# Mutating a minibinder against YeaP

The target was the probable diguanylate cyclase YeaP from an uncultured Dorea species, possibly a single domain of it.

Target sequence: MPNYPDSIQDLEPLSGLYIRKRFLNEVRTFLDQKHPQGWCIVAIDIENFKLFNDWYGQDSGDYLLLEIAAYLRNLHQEDNYITGHFSADDFFICMPDDSHKLRHIYATIYHYIDKLEQDDSFFHPSASIRLKTNL

Starting binder: MPIYRSSKKESQEKIEKLIDNKKELAKYIREKGVAKTEEEARELASFIIKIYKNGLLEYYMRLP

All structures and outcomes described here were predicted by computation, and none was measured.

## Phe47 to Trp, Arg62 to Asn

In the starting binder, the first parent, Phe47 of helix 3 lay against the target's Ile41, Ala43 and Arg130. Arg62 of helix 4 touched target Leu31 and formed a salt bridge with Asp32. When both mutations were introduced, the predicted complex was far weaker, with no reliable pose. The larger indole ring may have crowded its site.

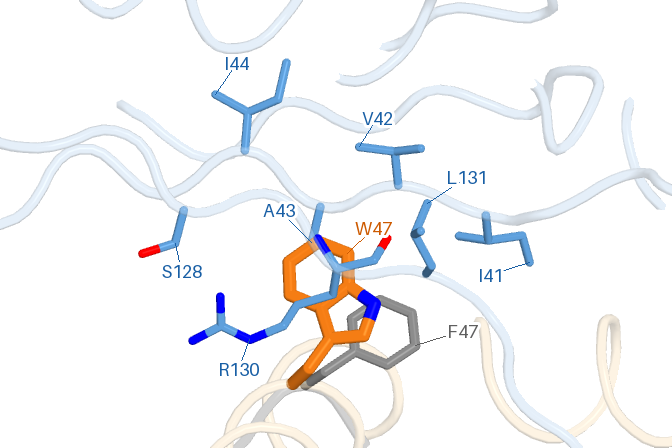
Phe47 to Trp on the parent's pose near target Ile41, Ala43 and Arg130, with the old side chain gray, the new one orange and target residues blue. In every panel, a dashed line is a polar contact in that particular model; some don't hold up in repeat predictions, and the text doesn't count them.

## Phe47 to Tyr, Leu56 to Lys, Tyr59 to Glu

Alongside Phe47, this mutant changed two helix 4 residues. Leu56 rested on the target's Phe23, Leu24, Ile41, Phe86 and Phe92, and Tyr59 on Leu24, Val27, Arg28 and Leu31. Modelled binding dropped steeply, and no dependable complex emerged. Placing two charges on a largely hydrophobic surface was the likely cost.

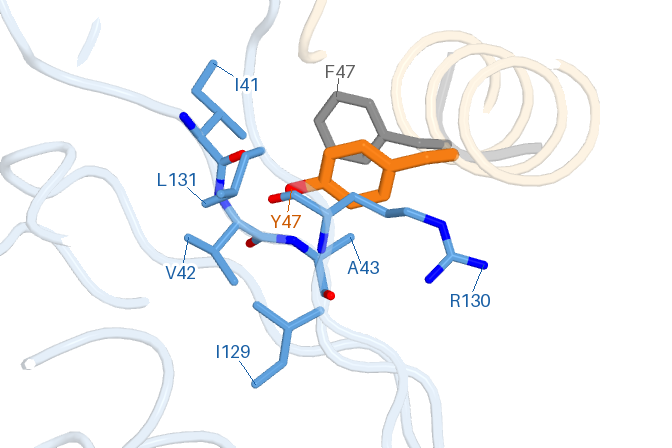
Phe47 to Tyr on the parent's pose, near target Ile41, Ala43 and Arg130.

## Leu44 to Ile, Leu56 to Ala, Tyr59 to Phe

Leu44 of helix 3 touched target Thr133, while Leu56 and Tyr59 covered the hydrophobic patch around target Leu24. The computed verdict was strongly detrimental, with the binder's placement uncertain. Two mutations were conservative, so suspicion fell on alanine, which is probably too small to fill the space of Leu56.

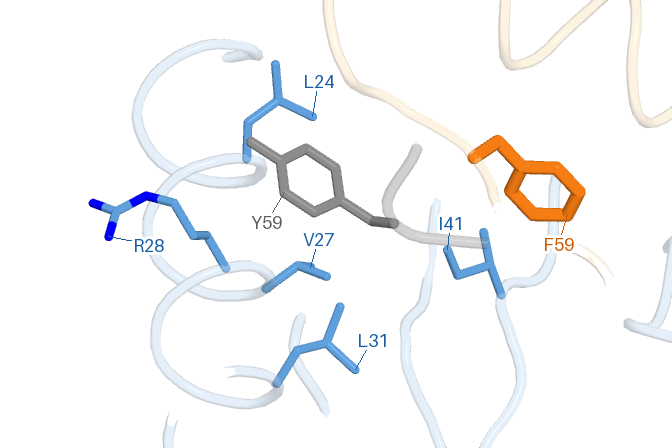
Tyr59 to Phe on the parent's pose, near target Leu24, Val27, Arg28 and Leu31.

## Val34 to Ile, Leu63 to Ile

Both positions lay in loops. Val34 touched the target's Thr133 and Leu135, and Leu63 met Trp39, Cys40, Ile41 and Lys132, its backbone also hydrogen bonding to Lys132. With the isoleucines in place, the predicted complex was much weaker and lacked a credible pose. Both sites stayed hydrophobic, so side-chain shape may have mattered.

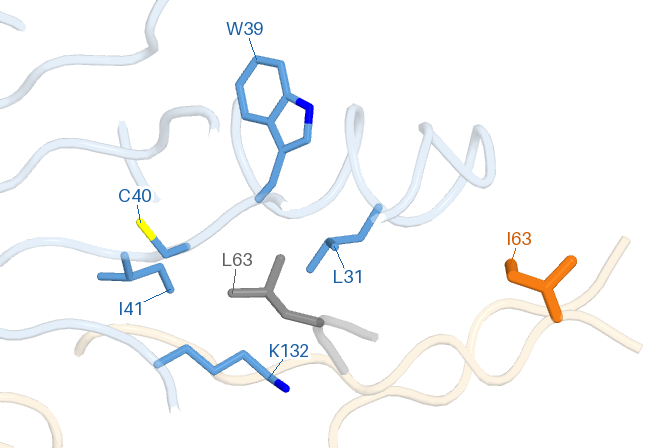
Leu63 to Ile on the parent's pose, near target Trp39, Cys40 and Ile41.

## Glu43 to Tyr, Gly55 to Lys, Tyr60 to Arg

The backbone of Glu43 hydrogen bonded to target Arg130, and Gly55 grazed Arg20 and Leu24. Tyr60 lay on target Lys132 and hydrogen bonded to the backbone of Thr133. Binding fell sharply in the model, leaving no trustworthy pose. The new positive charges may have been repelled by Arg20 and Lys132, or the binder's loop may have needed glycine's flexibility.

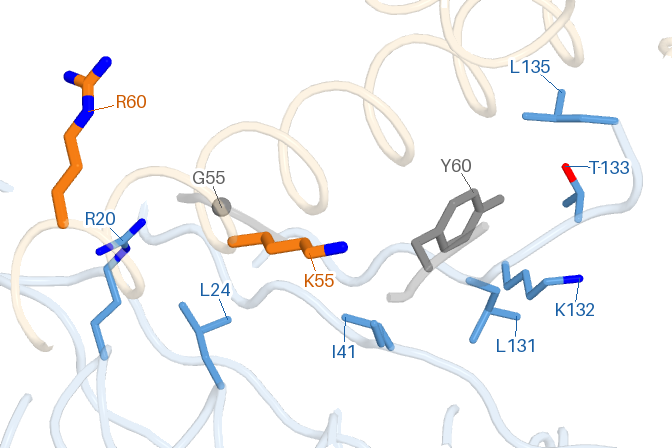
Tyr60 to Arg and Gly55 to Lys on the parent's pose, with target Arg20, Leu24, Lys132 and Thr133.

## Phe47 to Asp, Tyr59 to Ile

These rings covered the target's Ile41 and Ala43, and its Leu24 and Val27, respectively. The mutations were predicted to be highly detrimental, and the complex was poorly defined. Aspartate was the likelier cause, since a short, charged side chain is a poor partner for nonpolar ones.

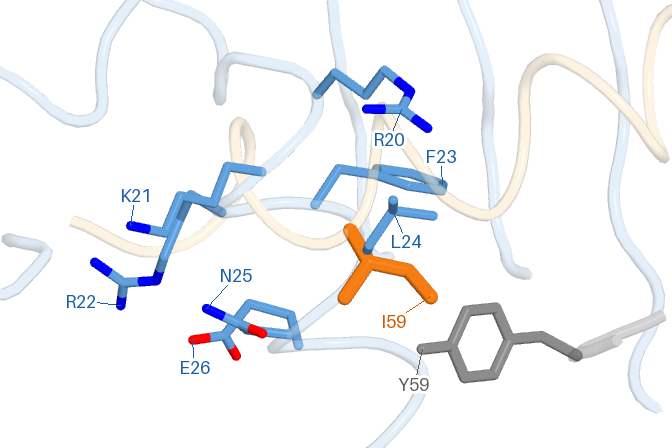
Tyr59 to Ile on the parent's pose, near target Arg20, Phe23 and Leu24.

## Asn54 to Asp, Met61 to Ile, Arg62 to Phe

Asn54 lay against target Phe86 and Phe92, with a backbone hydrogen bond to Arg20. Met61 had no lasting contact, and Arg62 paired with target Asp32. Once mutated, the binder formed a far weaker predicted complex of uncertain geometry. A carboxylate beside the target's aromatic rings and Asp90 may have been unfavorable.

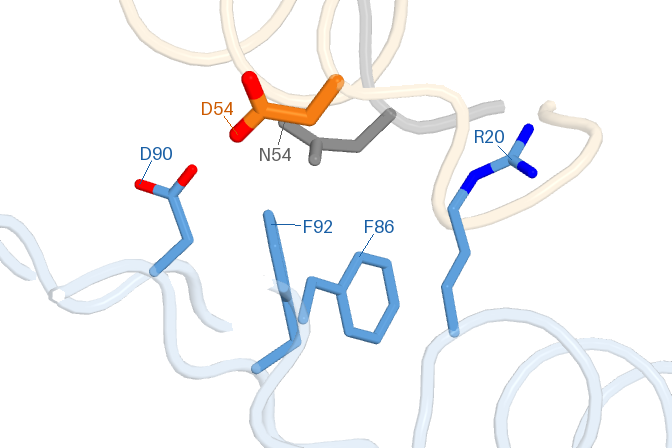
Asn54 to Asp on the parent's pose, near target Arg20, Phe86, Asp90 and Phe92.

## Leu56 to Ala, Tyr59 to Arg

Both original residues leaned on target Leu24 and its hydrophobic neighbors. Predicted binding declined severely, and no convincing pose was found. Alanine presumably left a gap, while arginine may have brought a like charge close to target Arg28.

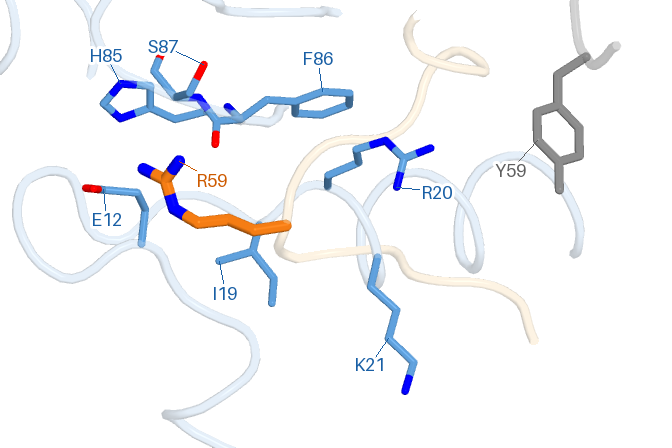
Tyr59 to Arg on the parent's pose, with target Ile19, Arg20 and Phe86.

## Leu44 to Gln, Phe47 to Tyr, Arg62 to Lys

In the parent, Leu44 touched target Thr133, Phe47 met Ile41, Ala43 and Arg130, and Arg62 reached Leu31 and Asp32. The computed verdict was beneficial, and this mutant became the parent.

The binder shifted position. Tyr47 hydrogen bonded to the backbone of target Ile41 and lay against Ala43, Lys132 and Thr133. Gln44 touched target Leu135, and Lys62 kept Leu31 but lost the salt bridge. Tyrosine plausibly suited the site by adding a hydroxyl while keeping the ring, although the gain belonged to the three mutations together. Its earlier appearance had probably been spoiled by the charges at binder positions 56 and 59.

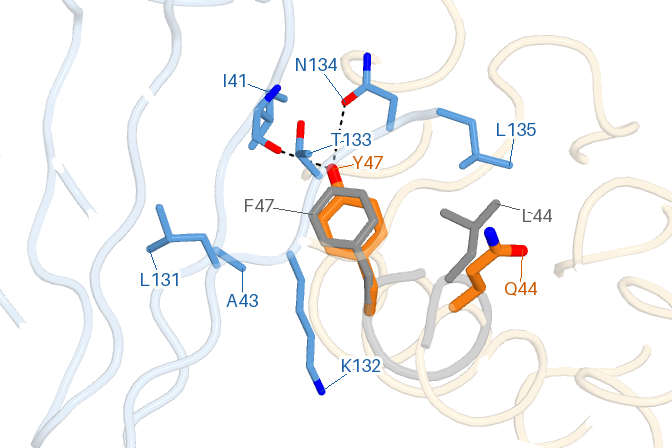
Phe47 to Tyr and Leu44 to Gln, with target Ile41, Ala43, Lys132, Thr133 and Leu135.

## Glu10 to Leu, Lys14 to Glu, Tyr59 to Val

Glu10, in a loop, and Lys14, in helix 1, had no persistent target contact, whereas Tyr59 covered the target's Leu24, Val27, Arg28 and Leu31. When these mutations were introduced, the modelled complex was far weaker and had no reliable pose. Only position 59 lay at the interface, but that did not establish it as the cause.

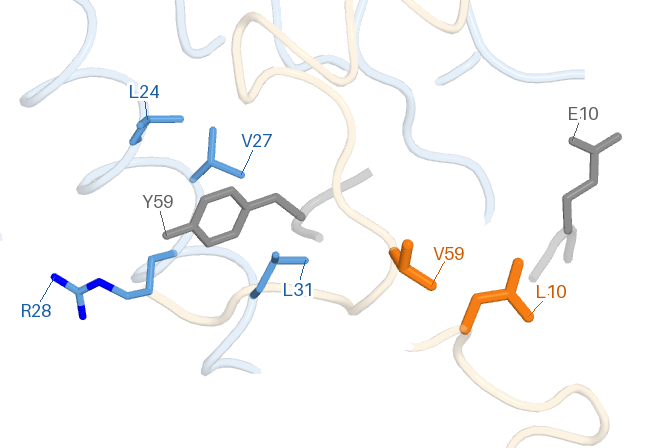
Tyr59 to Val and Glu10 to Leu on the parent's pose, with target Leu24, Val27, Arg28 and Leu31.

## Ile51 to Leu, Tyr59 to Val

Ile51 of helix 3 touched target Phe92, and Tyr59 still lay on the helix bearing target Leu24. Predicted binding rose, and both mutations were carried into a new parent.

Leu51 kept Phe92, and Val59 reached the same target residues as tyrosine had, while binder Leu56 lost touch with Ile41. A small hydrophobic residue could evidently serve at position 59 in this setting. Leucine's greater preference for helices may have helped, but the contacts did not explain the gain.

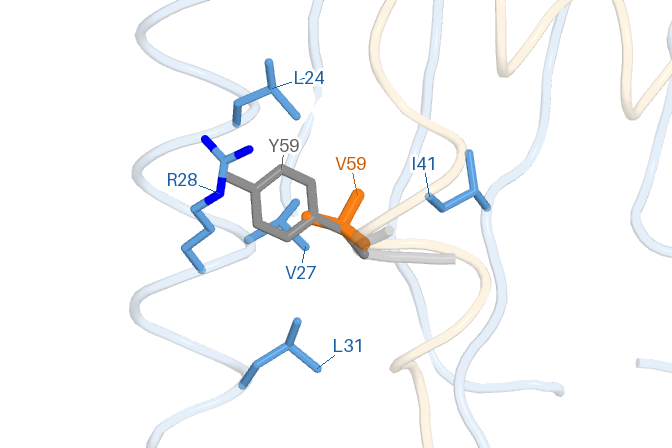
Tyr59 to Val, near target Leu24, Val27, Arg28 and Leu31.

## Pro2 to Ile, Lys14 to Glu, Lys22 to Pro

None of these residues, in the N-terminal loop, helix 1 and helix 2 respectively, held a stable target contact. The mutations were computed to be detrimental, and the parent was retained.

Ile2 only brushed target Leu131, although binder Met1 gained Tyr106 and binder Arg5 formed a salt bridge with Asp97. Proline lacks the amide hydrogen that helices use, so disruption of helix 2 may have outweighed these additions.

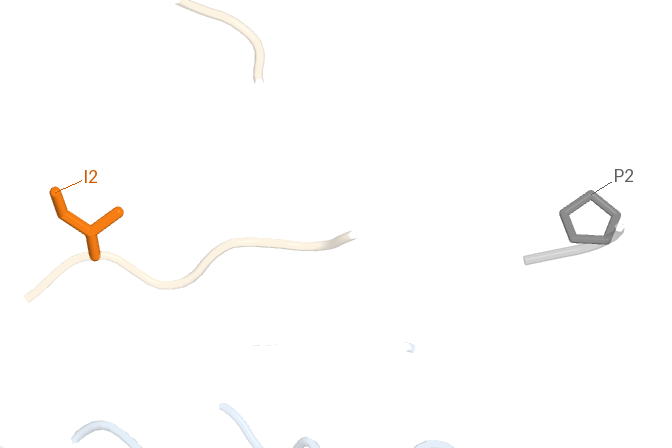
Pro2 to Ile, with the parent laid onto the new pose and no target residue near enough to draw.

## Asn54 to Ile, Leu56 to Ala, Lys62 to Tyr

Asn54 and Leu56 shared the target's Phe86 and Phe92, Leu56 also met Phe23 and Leu24, and Lys62 touched Leu31. With these mutations, the predicted complex was much weaker and its arrangement unresolved. As in both earlier mutants carrying Ala56, lost hydrophobic packing was a reasonable explanation.

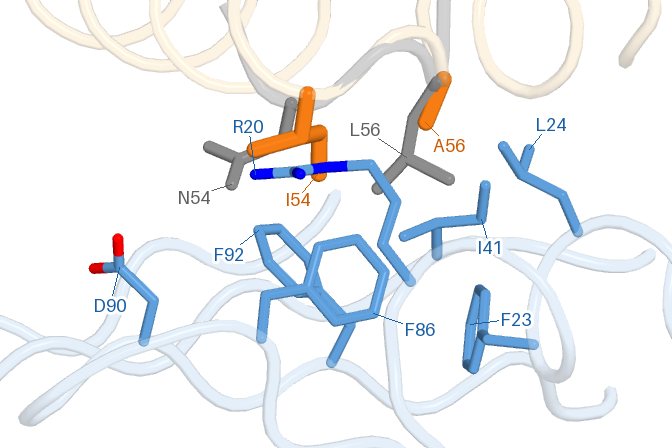
Leu56 to Ala and Asn54 to Ile on the parent's pose, near target Phe23, Leu24, Phe86 and Phe92.

## Ala35 to Tyr, Leu56 to Ile, Pro64 to Leu

Ala35 had no regular target contact, and Leu56 sat among the target's phenylalanines. The terminal Pro64 touched target His35 and Trp39, sharing a backbone hydrogen bond with the latter. Modelled binding dropped greatly.

Tyr35 hydrogen bonded to target Asn134 and the backbone of Leu135, and binder Glu40, Tyr60 and Leu63 also gained contacts. However, Ile56 exchanged target Phe23 for Ile41, Val59 lost Leu31, and Leu64 left Trp39 and merely skimmed Asn134. The new contacts apparently could not make up for a loosened helix 4 and C terminus.

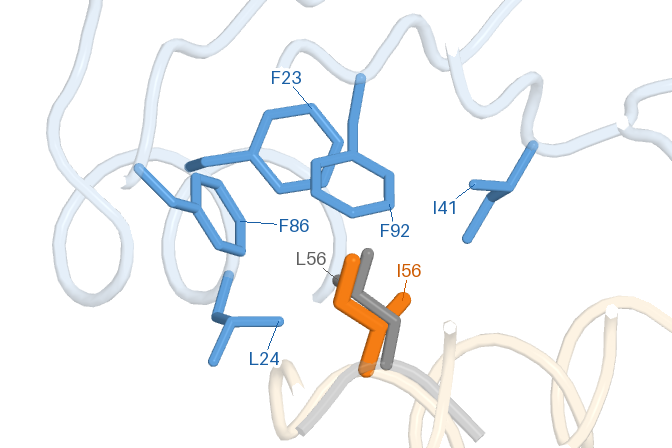
Leu56 to Ile, near target Phe23, Leu24, Ile41, Phe86 and Phe92.

## Pro2 to Ile, Glu10 to Leu, Lys14 to Glu

All three original residues lacked a consistent target contact. The predicted verdict was strongly beneficial, and the mutant became the parent.

The pose moved, and the binder's N terminus engaged the target. Ile2 formed a backbone-to-backbone hydrogen bond with Ala43 and lay against Lys132, Thr133 and Asn134, while Met1 reached Val42, Leu102 and Ile105. Replacing proline frees a backbone amide, which may have allowed this pairing. Leu10 and Glu14 remained out of contact.

No mutation could take sole credit. Ile2 and Glu14 had fared worse alongside Pro22, and Leu10 and Glu14 far worse with Val59 when position 51 was still isoleucine.

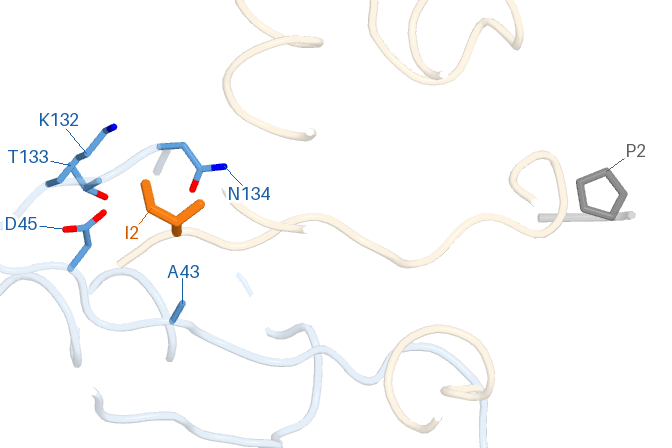
Pro2 to Ile, with the previous parent laid onto the new pose near target Ala43, Lys132, Thr133 and Asn134.

## Ile2 to Glu, Ile3 to Thr, Lys50 to Gly

Ile2 paired with target Ala43, and Ile3 lay on Cys40, Leu102 and Leu135, its backbone hydrogen bonding to Asn134. Lys50 formed a salt bridge with target Asp90. When all three were replaced, the predicted complex was far weaker, without a dependable pose. Polar residues probably suited the N-terminal site poorly, and glycine removed the charge pair and may have destabilized helix 3.

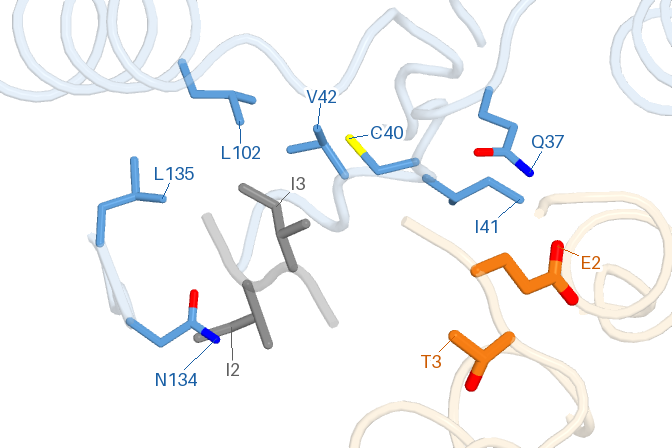
Ile3 to Thr and Ile2 to Glu on the parent's pose, near target Cys40, Leu102, Asn134 and Leu135.

## Ile2 to Lys, Lys50 to Gln, Leu56 to Lys

Ile2 lay along target Lys132 to Asn134, Lys50 paired with Asp90, and Leu56 met Phe23, Leu24, Phe86 and Phe92. Computed binding fell steeply, and the binder could not be placed reliably. The likely costs were charges in place of two packed hydrophobic residues and the loss of the salt bridge.

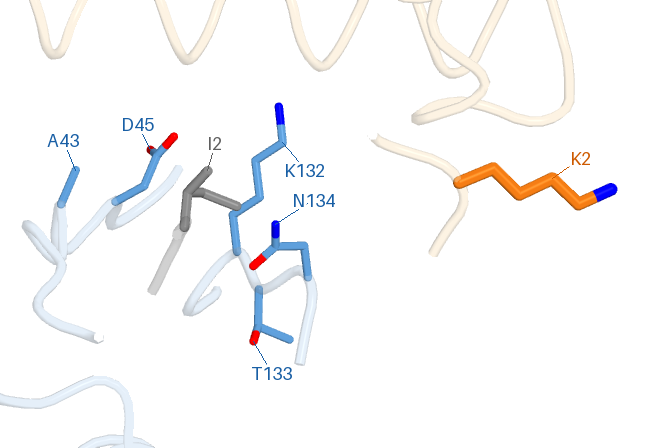
Ile2 to Lys on the parent's pose, near target Ala43, Asp45, Lys132 and Asn134.

## The final design and the target's preferences

The best design was the last parent, predicted to bind far better than the start and with a well-defined interface. It carried Pro2 to Ile, Glu10 to Leu, Lys14 to Glu, Leu44 to Gln, Phe47 to Tyr, Ile51 to Leu, Tyr59 to Val and Arg62 to Lys.

Final binder: MIIYRSSKKLSQEEIEKLIDNKKELAKYIREKGVAKTEEEAREQASYIIKLYKNGLLEVYMKLP

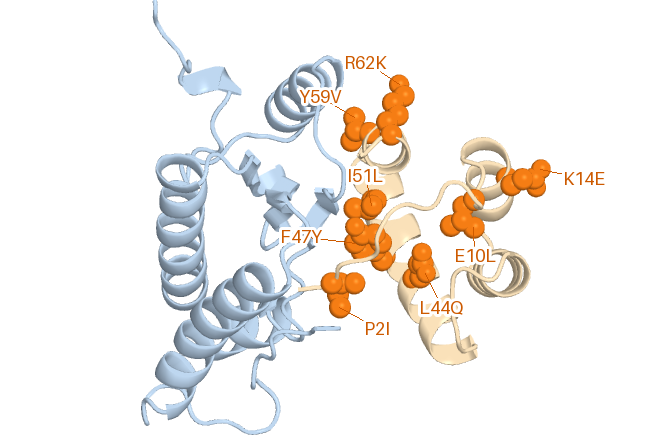
The final complex, with the target pale blue, the binder pale orange and side chains differing from the start as orange spheres.

The predictions favored two hydrophobic anchors. At the binder's N terminus, Met1, Ile2 and Ile3 covered the target's Cys40, Val42, Leu102, Ile105, Tyr106 and C-terminal residues, with backbone hydrogen bonds to Ala43 and Lys132 to Asn134. At the other end, Leu56 sat among target Phe23, Leu24, Phe86 and Phe92, and a small nonpolar Val59 sufficed against Leu24, Val27 and Leu31. Leu63 and Pro64 met target Trp39 and its neighbors.

Around these anchors, the models favored a neutral Asn54 beside target Phe86 and Phe92, and complementary charges: binder Arg5, Lys50 and Glu58 opposite target Asp97, Asp90 and Arg28. Binder positions 44, 47 and 51 were no longer among the final contacts.

The predictions argued against charges at binder positions 2, 56 and 59, proline within helix 2, and replacing Lys50 or Leu56, even with isoleucine in the latter case. Because mutations were always tested in groups, these preferences remained inferences.